The starting design is an antibody Fv set against galactose oxidase from Brevibacillus reuszeri, possibly a single domain of it. All structures and binding effects are computed estimates, untested by experiment.

Target sequence: MELLGEVTSPEPEPEPEPEPTGDHTLLVIKMISGLEKEFDLTSTEVDTFIDWYNNRADGRGKETYMFEKDMKGPFTARKDYVAFSKIQSFEVMEYSK

Starting design: VH: QVQLVQSGAEVKKPGSSVKVSCKASGYRFTYFNLHWVRQAPGQGLEWMGWIYPGKGDTQYNEKFKGRVTITADKSTSTAYMELSSLRSEDTAVYYCARLEHSFSYWGQGTTVTVSS VL: DIQMTQSPSSLSASVGDRVTITCKASQNIGSFLAWYQQKPGKAPKSLISSASLLQSGVPSRFSGSGSGTDFTLTISSLQPEDFATYFCQQNLKSPKTFGQGTKVEIK

Structure prediction before any mutation:
């Protein structure tokens, strides 16, 4: 029986892992220092980070990745840069607002 | 918890092919490169290649490029490594493993014995 | 391809000894170096990533140092469970390559 419309399942289910379906994804990066960085991203932005991470793990691409951040105070742009060599692990959590 | 569970041992004749499976669980299969590494009896470790299941991209060790094919089935979260034109020196334990800064998650290994 | 050369190929040591294993890369790999422990019949176990980052659950008697081409794994006080083969591995570029291994045996 095909499971039409089924989505977002936890890992114990036998069905295929679908593409992320929520409008929002929280990316949590654990740095080797112990600092955790959180980014609220679209699915496309998460995919771009993951592509960079895997390419860099294979020795390709830039050592740093740039995240654009919400504007705060008087700033006209906010950017946060993370270095591949300083990332210990990351977690991707999909959610709906 | 991340798990990589491999298919069972194989005994093959020279000139044939073998296809080893690696079923992933505990993480998003499409998010991370999955690698294949082999170890001949009493020898060191030899990297064979990787697949990025989300896009199907692969890279192979040039030593094996003409004989190794790595694929993934997203619907079952399973990667496959097929090695063709087997020789006696292909006798080894074949591992799937997930690489980031190190190979932190390994399958249990699949012994492939090539004998006439 | 980046070649990884370990030294020594084997060593004998007693419980409590300080053990040092070295690994040399044929070209600069920065800190893209991992260390593994392997016991017979088992998959390798990651000990150290990024040259010096101790992996979760690995005892603090293990440490890694070095950058560029010369790297060291140190076991500060050898325990009975540490008798195994140790491999280094460069993680800078494909093909990923491993050292030939260092077998640590009981004296």
């Amino acid at each position: 029986m095909e499971l039409l419309g089924e989505v977002t399942s936890p890992e114990p289910e036998p069905e295929p892992e679908p593409e992320p379906t929520g409008d929002h994804t929280l990316l949590v990066i654990k740095m080797i220092s112990g600092l955790e960085k959180e980014f609220d991203l679209t699915s496309t932005e998460v995919d771009t980070f993951i592509d960079w991470y895997n390419n860099r793990a294979d020795g390709r691409g830039k050592e740093t990745y740039m995240f654009e951040k919400d504007m705060k105070g008087p700033f006209t742009a906010r950017k946060d840069y993370v270095a591949f060599s300083k990332i210990q692990s990351f977690e991707v959590m999909e959610y709906s607002k | 918890q991340v798990q990589l569970v491999q298919s069972g041992a194989e005994v093959k004749k020279p000139g044939s092919s073998v296809k080893v499976s690696c079923k992933a669980s505990g993480y998003r299969f499409t998010y991370f490169n999955l690698h294949w590494v082999r170890q001949a009896p009493g020898q060191g470790l030899e990297w064979m290649g990787w697949i990025y299941p989300g896009k199907g991209d692969t890279q192979y060790n040039e030593k094996f490029k003409g004989r190794v094919t790595i694929t993934a089935d997203k619907s079952t979260s399973t990667a496959y490594m097929e090695l063709s034109s087997l020789r006696s020196e292909d006798t080894a334990v074949y591992y799937c493993a997930r690489l980031e800064h190190s190979f932190s998650y390994w399958g249990q290994g699949t012994t492939v014995t090539v004998s006439s | 391809d980046i070649q990884m050369t370990q030294s020594p190929s084997s060593l004998s040591a007693s419980v409590g000894d300080r053990v040092t294993i070295t690994c040399k890369a044929s070209q600069n790999i920065g800190s893209f170096l991992a260390w593994y422990q392997q016991k017979p019949g088992k998959a390798p176990k990651s000990l150290i990533s990024s040259a010096s980052l101790l992996q979760s659950g690995v005892p603090s008697r293990f440490s890694g140092s070095g950058s560029g081409t010369d790297f060291t794994l140190t076991i500060s006080s050898l325990q009975p469970e540490d008798f195994a083969t140790y491999f280094c591995q460069q993680n800078l570029k494909s093909p990923k390559t491993f050292g030939q291994g260092t077998k640590v045996e009981i004296k």

Heavy and light chain residues carry the prefixes H: and L:, target residues carry none, and numbering is sequential along each chain. CDR-H1, CDR-H2 and CDR-L3 line the target helix bearing I50, D51, N54 and D58, while CDR-H3 reaches Y53 and F84. Each variant is built on and compared with the template, the best design so far.

Against the target, the H:Y31T/L:S50N form is predicted to perform worse than the template. In CDR-H1, H:Y31 packs against I50 and V92 and hydrogen-bonds to E94, whereas L:S50 only grazes S85. The variant has no reliable pose, plausibly because threonine covers less of that hydrophobic patch.

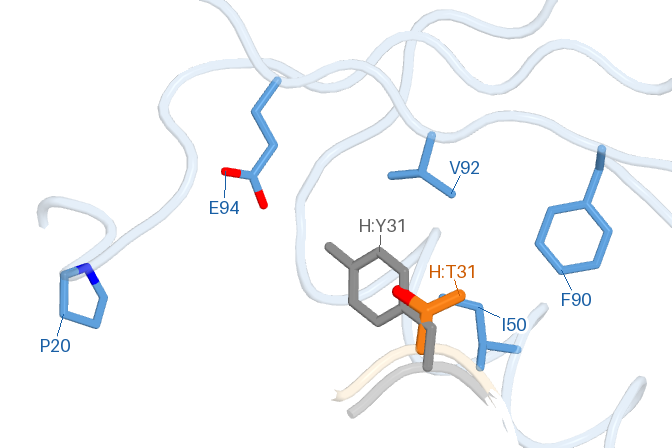
H:Y31T near I50, V92 and E94, with the old side chain gray, the new one orange and target residues blue. Here and below, any dashes link polar atoms that lie close in one sampled model; only those that persist from model to model count as bonds in the text.

For L:S50T/L:N91M/L:L92Y, predicted binding is lower. The first two positions scarcely reach the target, and L:L92 forms a backbone hydrogen bond with G59. Larger side chains may crowd this edge, but the placement is too uncertain to tell.

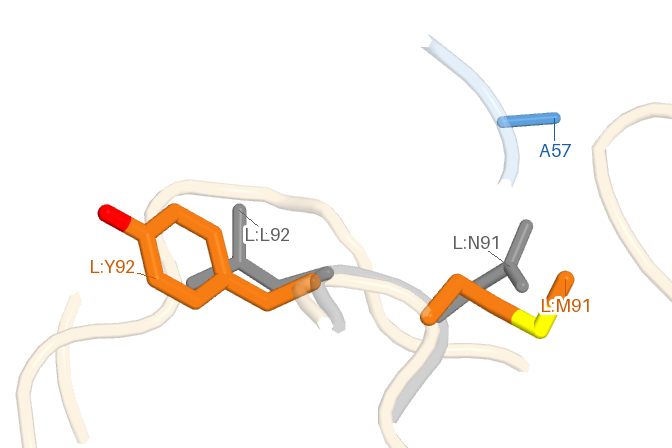
L:L92Y and L:N91M, shown with A57.

Together, H:Y52H, L:S94Y and L:K96I lower the modeled affinity. The original side chains hydrogen-bond to D51, D58 and the A57 backbone, respectively. Isoleucine cannot donate such a bond and the other replacements alter the reach, which may explain why no dependable pose emerges.

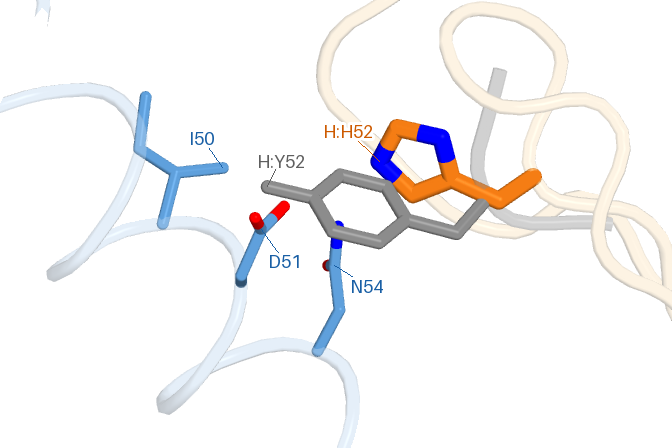
H:Y52H beside I50, D51 and N54.

Binding with H:Y27F/H:F32Y is expected to worsen. H:Y27 has no stable target contact, while H:F32 rests on F90. An added hydroxyl might sit poorly there, though the variant's pose is unresolved.

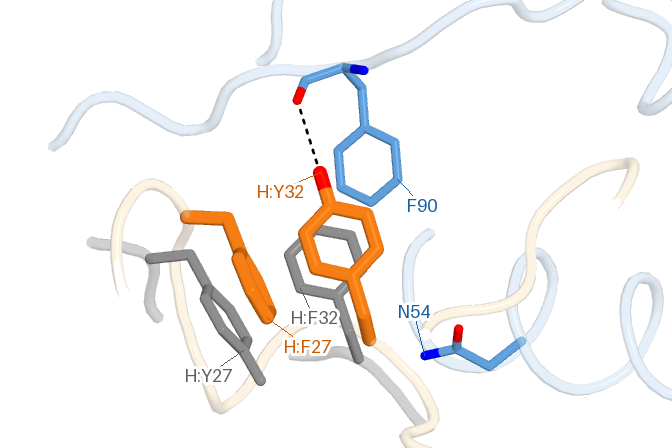
H:F32Y and H:Y27F, shown with N54 and F90.

The binder bearing H:Y31L, H:F32W and L:S50A is predicted to hold the target less well than the template. The rings facing I50, V92 and F90 give way to a branched chain and a larger ring. No pose is credible, perhaps because hydrophobicity cannot make up for altered shape.

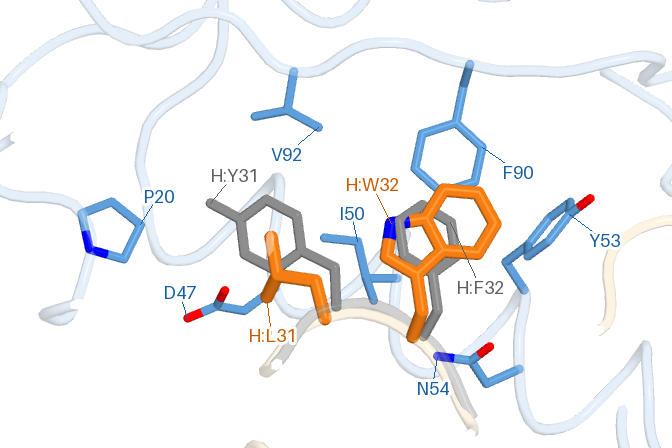
H:Y31L and H:F32W laid onto the template pose near I50, F90 and V92.

The H:G26K/H:Y31T/L:L53I form fares worse than the template in the prediction. H:G26 makes no steady contact, and L:L53 packs against I32. This variant also lacks a reliable pose, and sharing H:Y31T with the first casts suspicion on the missing ring.

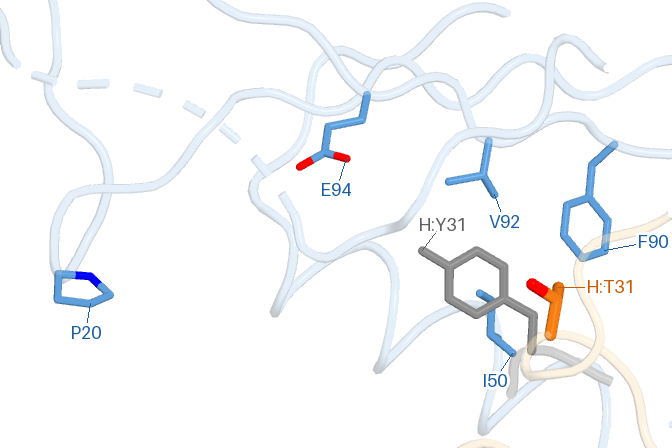
H:Y31T, shown with I50, F90, V92 and E94.

For H:H101F/L:K93G, computed binding is lower. H:H101 packs against F84, S85 and I87 and hydrogen-bonds to the F84 and I87 backbones, while L:K93 merely brushes D58 and G59. Phenylalanine lacks the ring nitrogens for those bonds, a possible reason the model finds no firm placement.

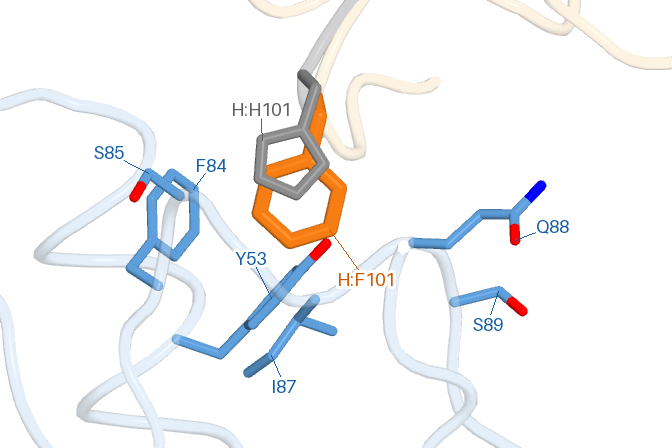
H:H101F laid onto the template pose near F84, S85 and I87.

H:Y31F with H:G54K raises the predicted affinity, and this variant becomes the template. H:F31 gives up the E94 hydrogen bond but keeps the packing on I50 and V92 and the backbone bond to N54. In CDR-H2, where glycine made no steady contact, H:K54 forms salt bridges with D47 and D51 and bonds to the D47 backbone. This charge pairing probably helps, although it is not tested alone. The pose shifts, bringing H:F32 against Y53 and breaking the bond between L:L92 and G59.

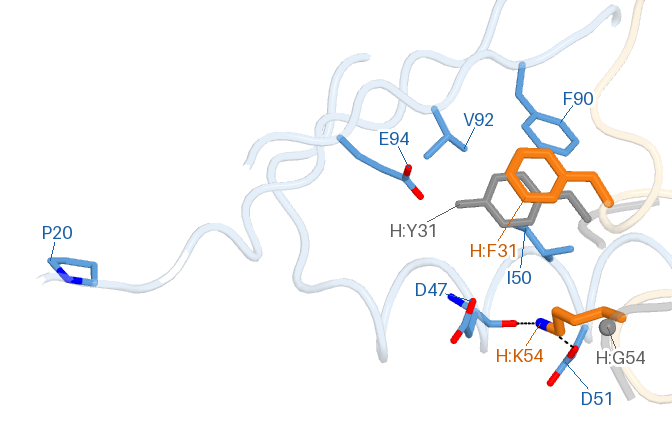
H:Y31F and H:G54K, shown with D47, I50, D51 and V92.

Modeled binding with H:F31H, H:L99G and L:K93G improves, and all three are carried forward. Histidine preserves the contacts at H:31, suggesting that a polar ring also suits I50 and V92. The glycines replace side chains that hardly engage the target. H:E100 gains packing against A57, possibly through a freer CDR-H3, while L:K96 loses a salt bridge with D58. The contacts do not clearly explain the gain.

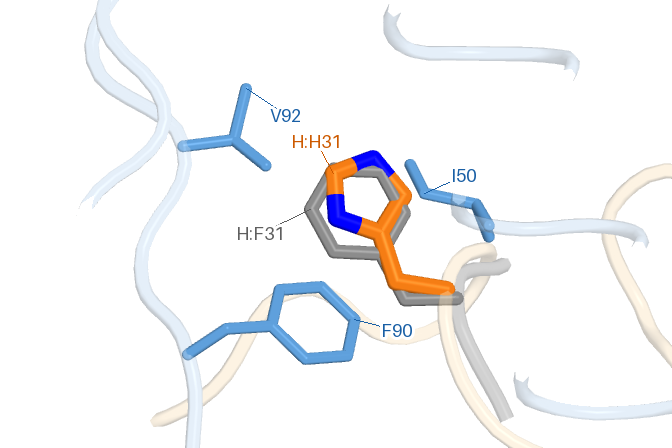
H:F31H beside I50, F90 and V92.

The binder bearing H:Y52F and L:F32E is expected to bind far less well than the template. H:F52 still packs against I50 and N54 but, lacking the hydroxyl, loses its hydrogen bond and packing with D51. L:F32 lies against F84 in the current template, whereas glutamate only skims it and brings negative charge toward an acidic target. Either change could be costly.

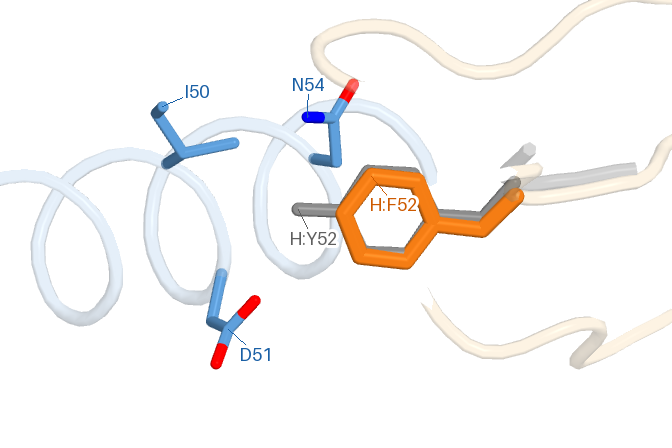
H:Y52F beside I50, D51 and N54.

Against the target, the H:F32N/H:N33Q/L:K96Y form is predicted to perform far worse than the template. It removes the ring that meets Y53 and F90, lengthens the side chain bonded to N54 and replaces the amine bonded to the A57 backbone. No trustworthy pose remains to separate these effects.

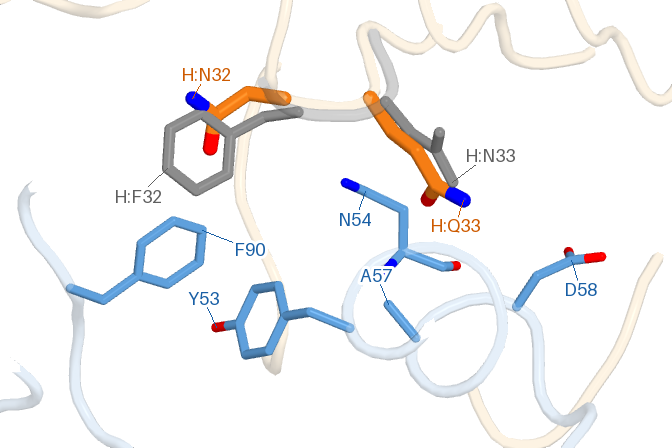
H:N33Q and H:F32N laid onto the template pose near Y53, N54 and F90.

For H:K55Y/H:H101S/L:L92H, predicted binding is much lower. Tyrosine cannot reproduce the H:K55 salt bridge with D51, and serine is probably too short to match H:H101 against F84 and the I87 backbone. L:L92 is peripheral in this template. The variant's placement is uncertain.

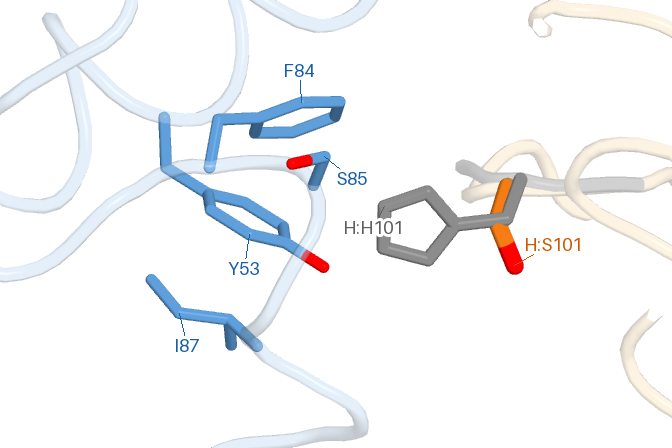
H:H101S laid onto the template pose near F84, S85 and I87.

Combined, H:R28T, H:N33H and L:G30D raise the computed affinity, giving a new template. H:R28, initially paired with E94, only grazes the target by this stage, and neither H:T28 nor L:D30 makes steady contact. H:H33 keeps the packing and its own backbone bond with N54 but loses asparagine's bond to the N54 backbone. L:L92 regains its bond to G59, while H:Y52 leaves I50. These exchanges offer no clear cause for the improvement.

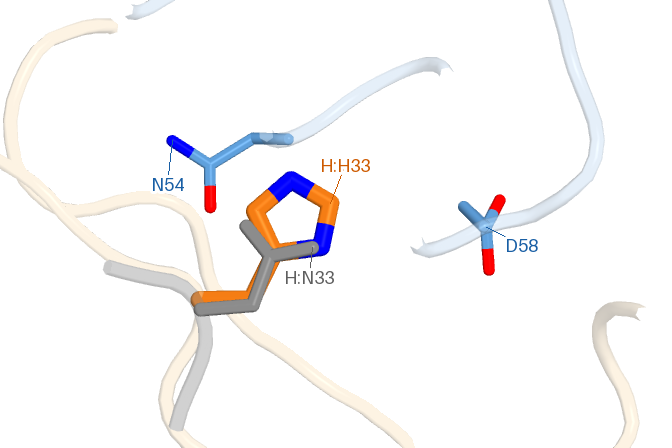
H:N33H beside N54 and D58.

Binding with L:F32L, L:L53I and L:L92P is predicted to worsen sharply. Leucine at L:32 leaves F84 and only brushes R56, and isoleucine at L:53 scarcely reaches I32. Proline, which has no backbone NH, loses the G59 bond, and L:S94 releases D58. New interactions of H:H101 with Y53 and L:K96 with D58 apparently do not compensate.

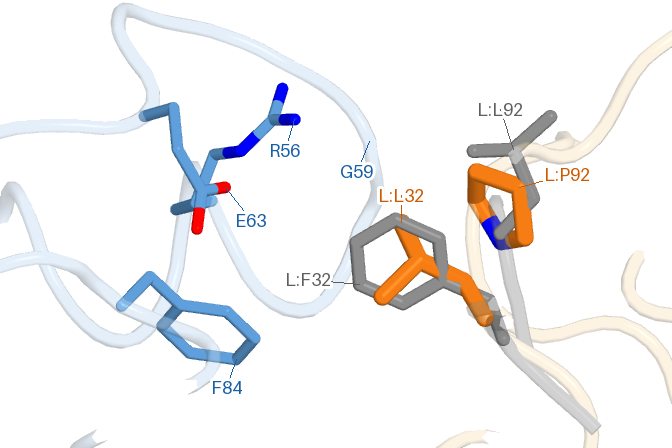
L:L92P and L:F32L, shown with R56, G59 and F84.

The binder bearing H:H31A and L:S94I is expected to bind much more weakly than the template. Alanine offers little surface to I50 and V92, and isoleucine has no hydroxyl for D58. As with every other non-aromatic residue tried at H:31, the pose is unreliable, though each comes with other substitutions.

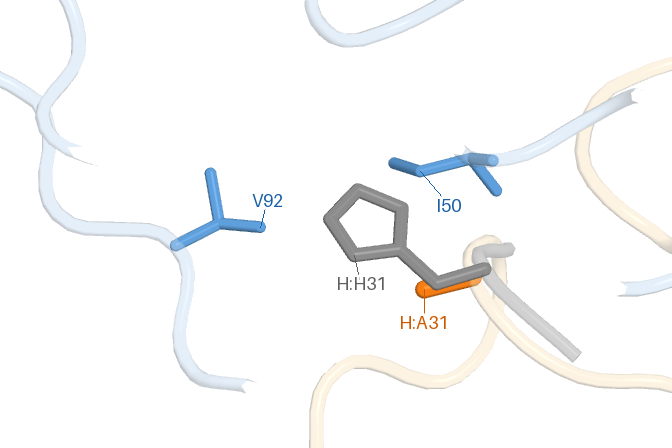
H:H31A laid onto the template pose near I50 and V92.

The H:H33N/H:G99Y/H:E100Q form performs far worse than the template in the model. H:H33 packs against N54, and H:E100 against Y53 and A57. Asparagine at H:33 is tolerated in earlier templates, so the bulk added at H:99 or the charge removed at H:100 seems likelier to be responsible. No well-defined pose is available to confirm this.

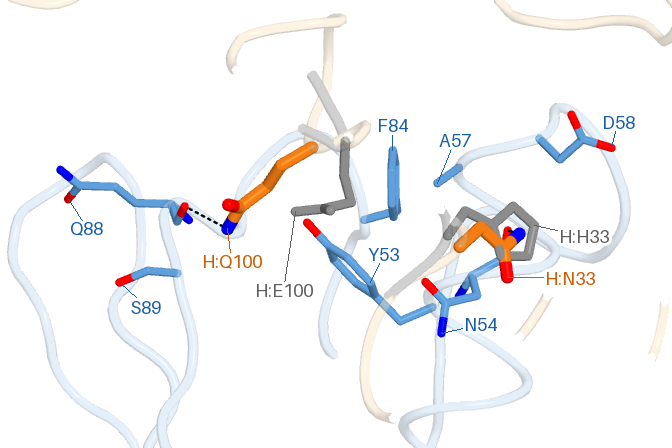
H:E100Q and H:H33N, shown with Y53, N54, A57 and D58.

For H:H31Y/H:Y52R/L:L92M, predicted binding is much lower. Tyrosine retains the contacts at H:31. H:R52 forms a salt bridge with D51 but gives up packing on N54, and L:M92 loses the G59 bond. The bonds from H:K54 to the D47 backbone and from L:S94 to D58 also disappear, although H:H33 and L:K96 engage D58. Added charge pairs thus appear insufficient when the surrounding fit changes.

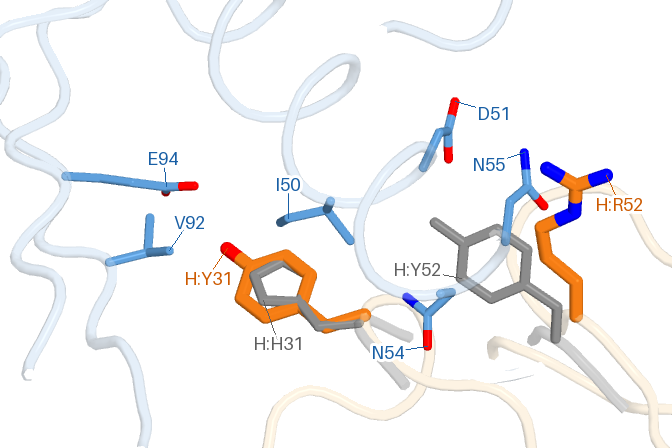
H:H31Y and H:Y52R, shown with I50, D51, N54 and V92.

The best design overall carries H:R28T, H:Y31H, H:N33H, H:G54K, H:L99G, L:G30D and L:K93G. It is predicted to bind far better than the start, with moderate confidence in the modeled interface.

Final design: VH: QVQLVQSGAEVKKPGSSVKVSCKASGYTFTHFHLHWVRQAPGQGLEWMGWIYPKKGDTQYNEKFKGRVTITADKSTSTAYMELSSLRSEDTAVYYCARGEHSFSYWGQGTTVTVSS VL: DIQMTQSPSSLSASVGDRVTITCKASQNIDSFLAWYQQKPGKAPKSLISSASLLQSGVPSRFSGSGSGTDFTLTISSLQPEDFATYFCQQNLGSPKTFGQGTKVEIK

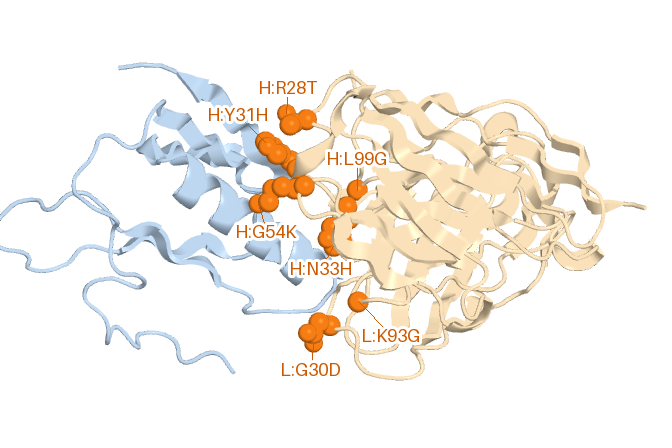
The final complex, with the target pale blue, the binder pale orange and side chains that differ from the start as orange spheres.

Since substitutions are always tried in groups, individual preferences remain inferences. The predictions favor aromatic rings on the target's hydrophobic patches: H:31 against I50 and V92, with histidine in the best design, and phenylalanine at H:32 against Y53 and F90 and at L:32 against F84. Along the acidic helix, they favor lysine at H:54 for D47 and D51, tyrosine at H:52 for D51, and the hydrogen bonds of H:W50 and L:S94 to D58. They also favor retaining H:H33 at N54, H:E100 at Y53 and A57, H:H101 at F84 and the I87 backbone, L:K96 at the A57 backbone, and leucines at L:53 and L:92 by I32 and G59. Contact with E94 appears dispensable. The changes to avoid, on these predictions, are removing the interface rings, stripping hydrogen-bond donors from H:52, H:101, L:94 or L:96, and placing a bulky residue at H:99 or proline at L:92.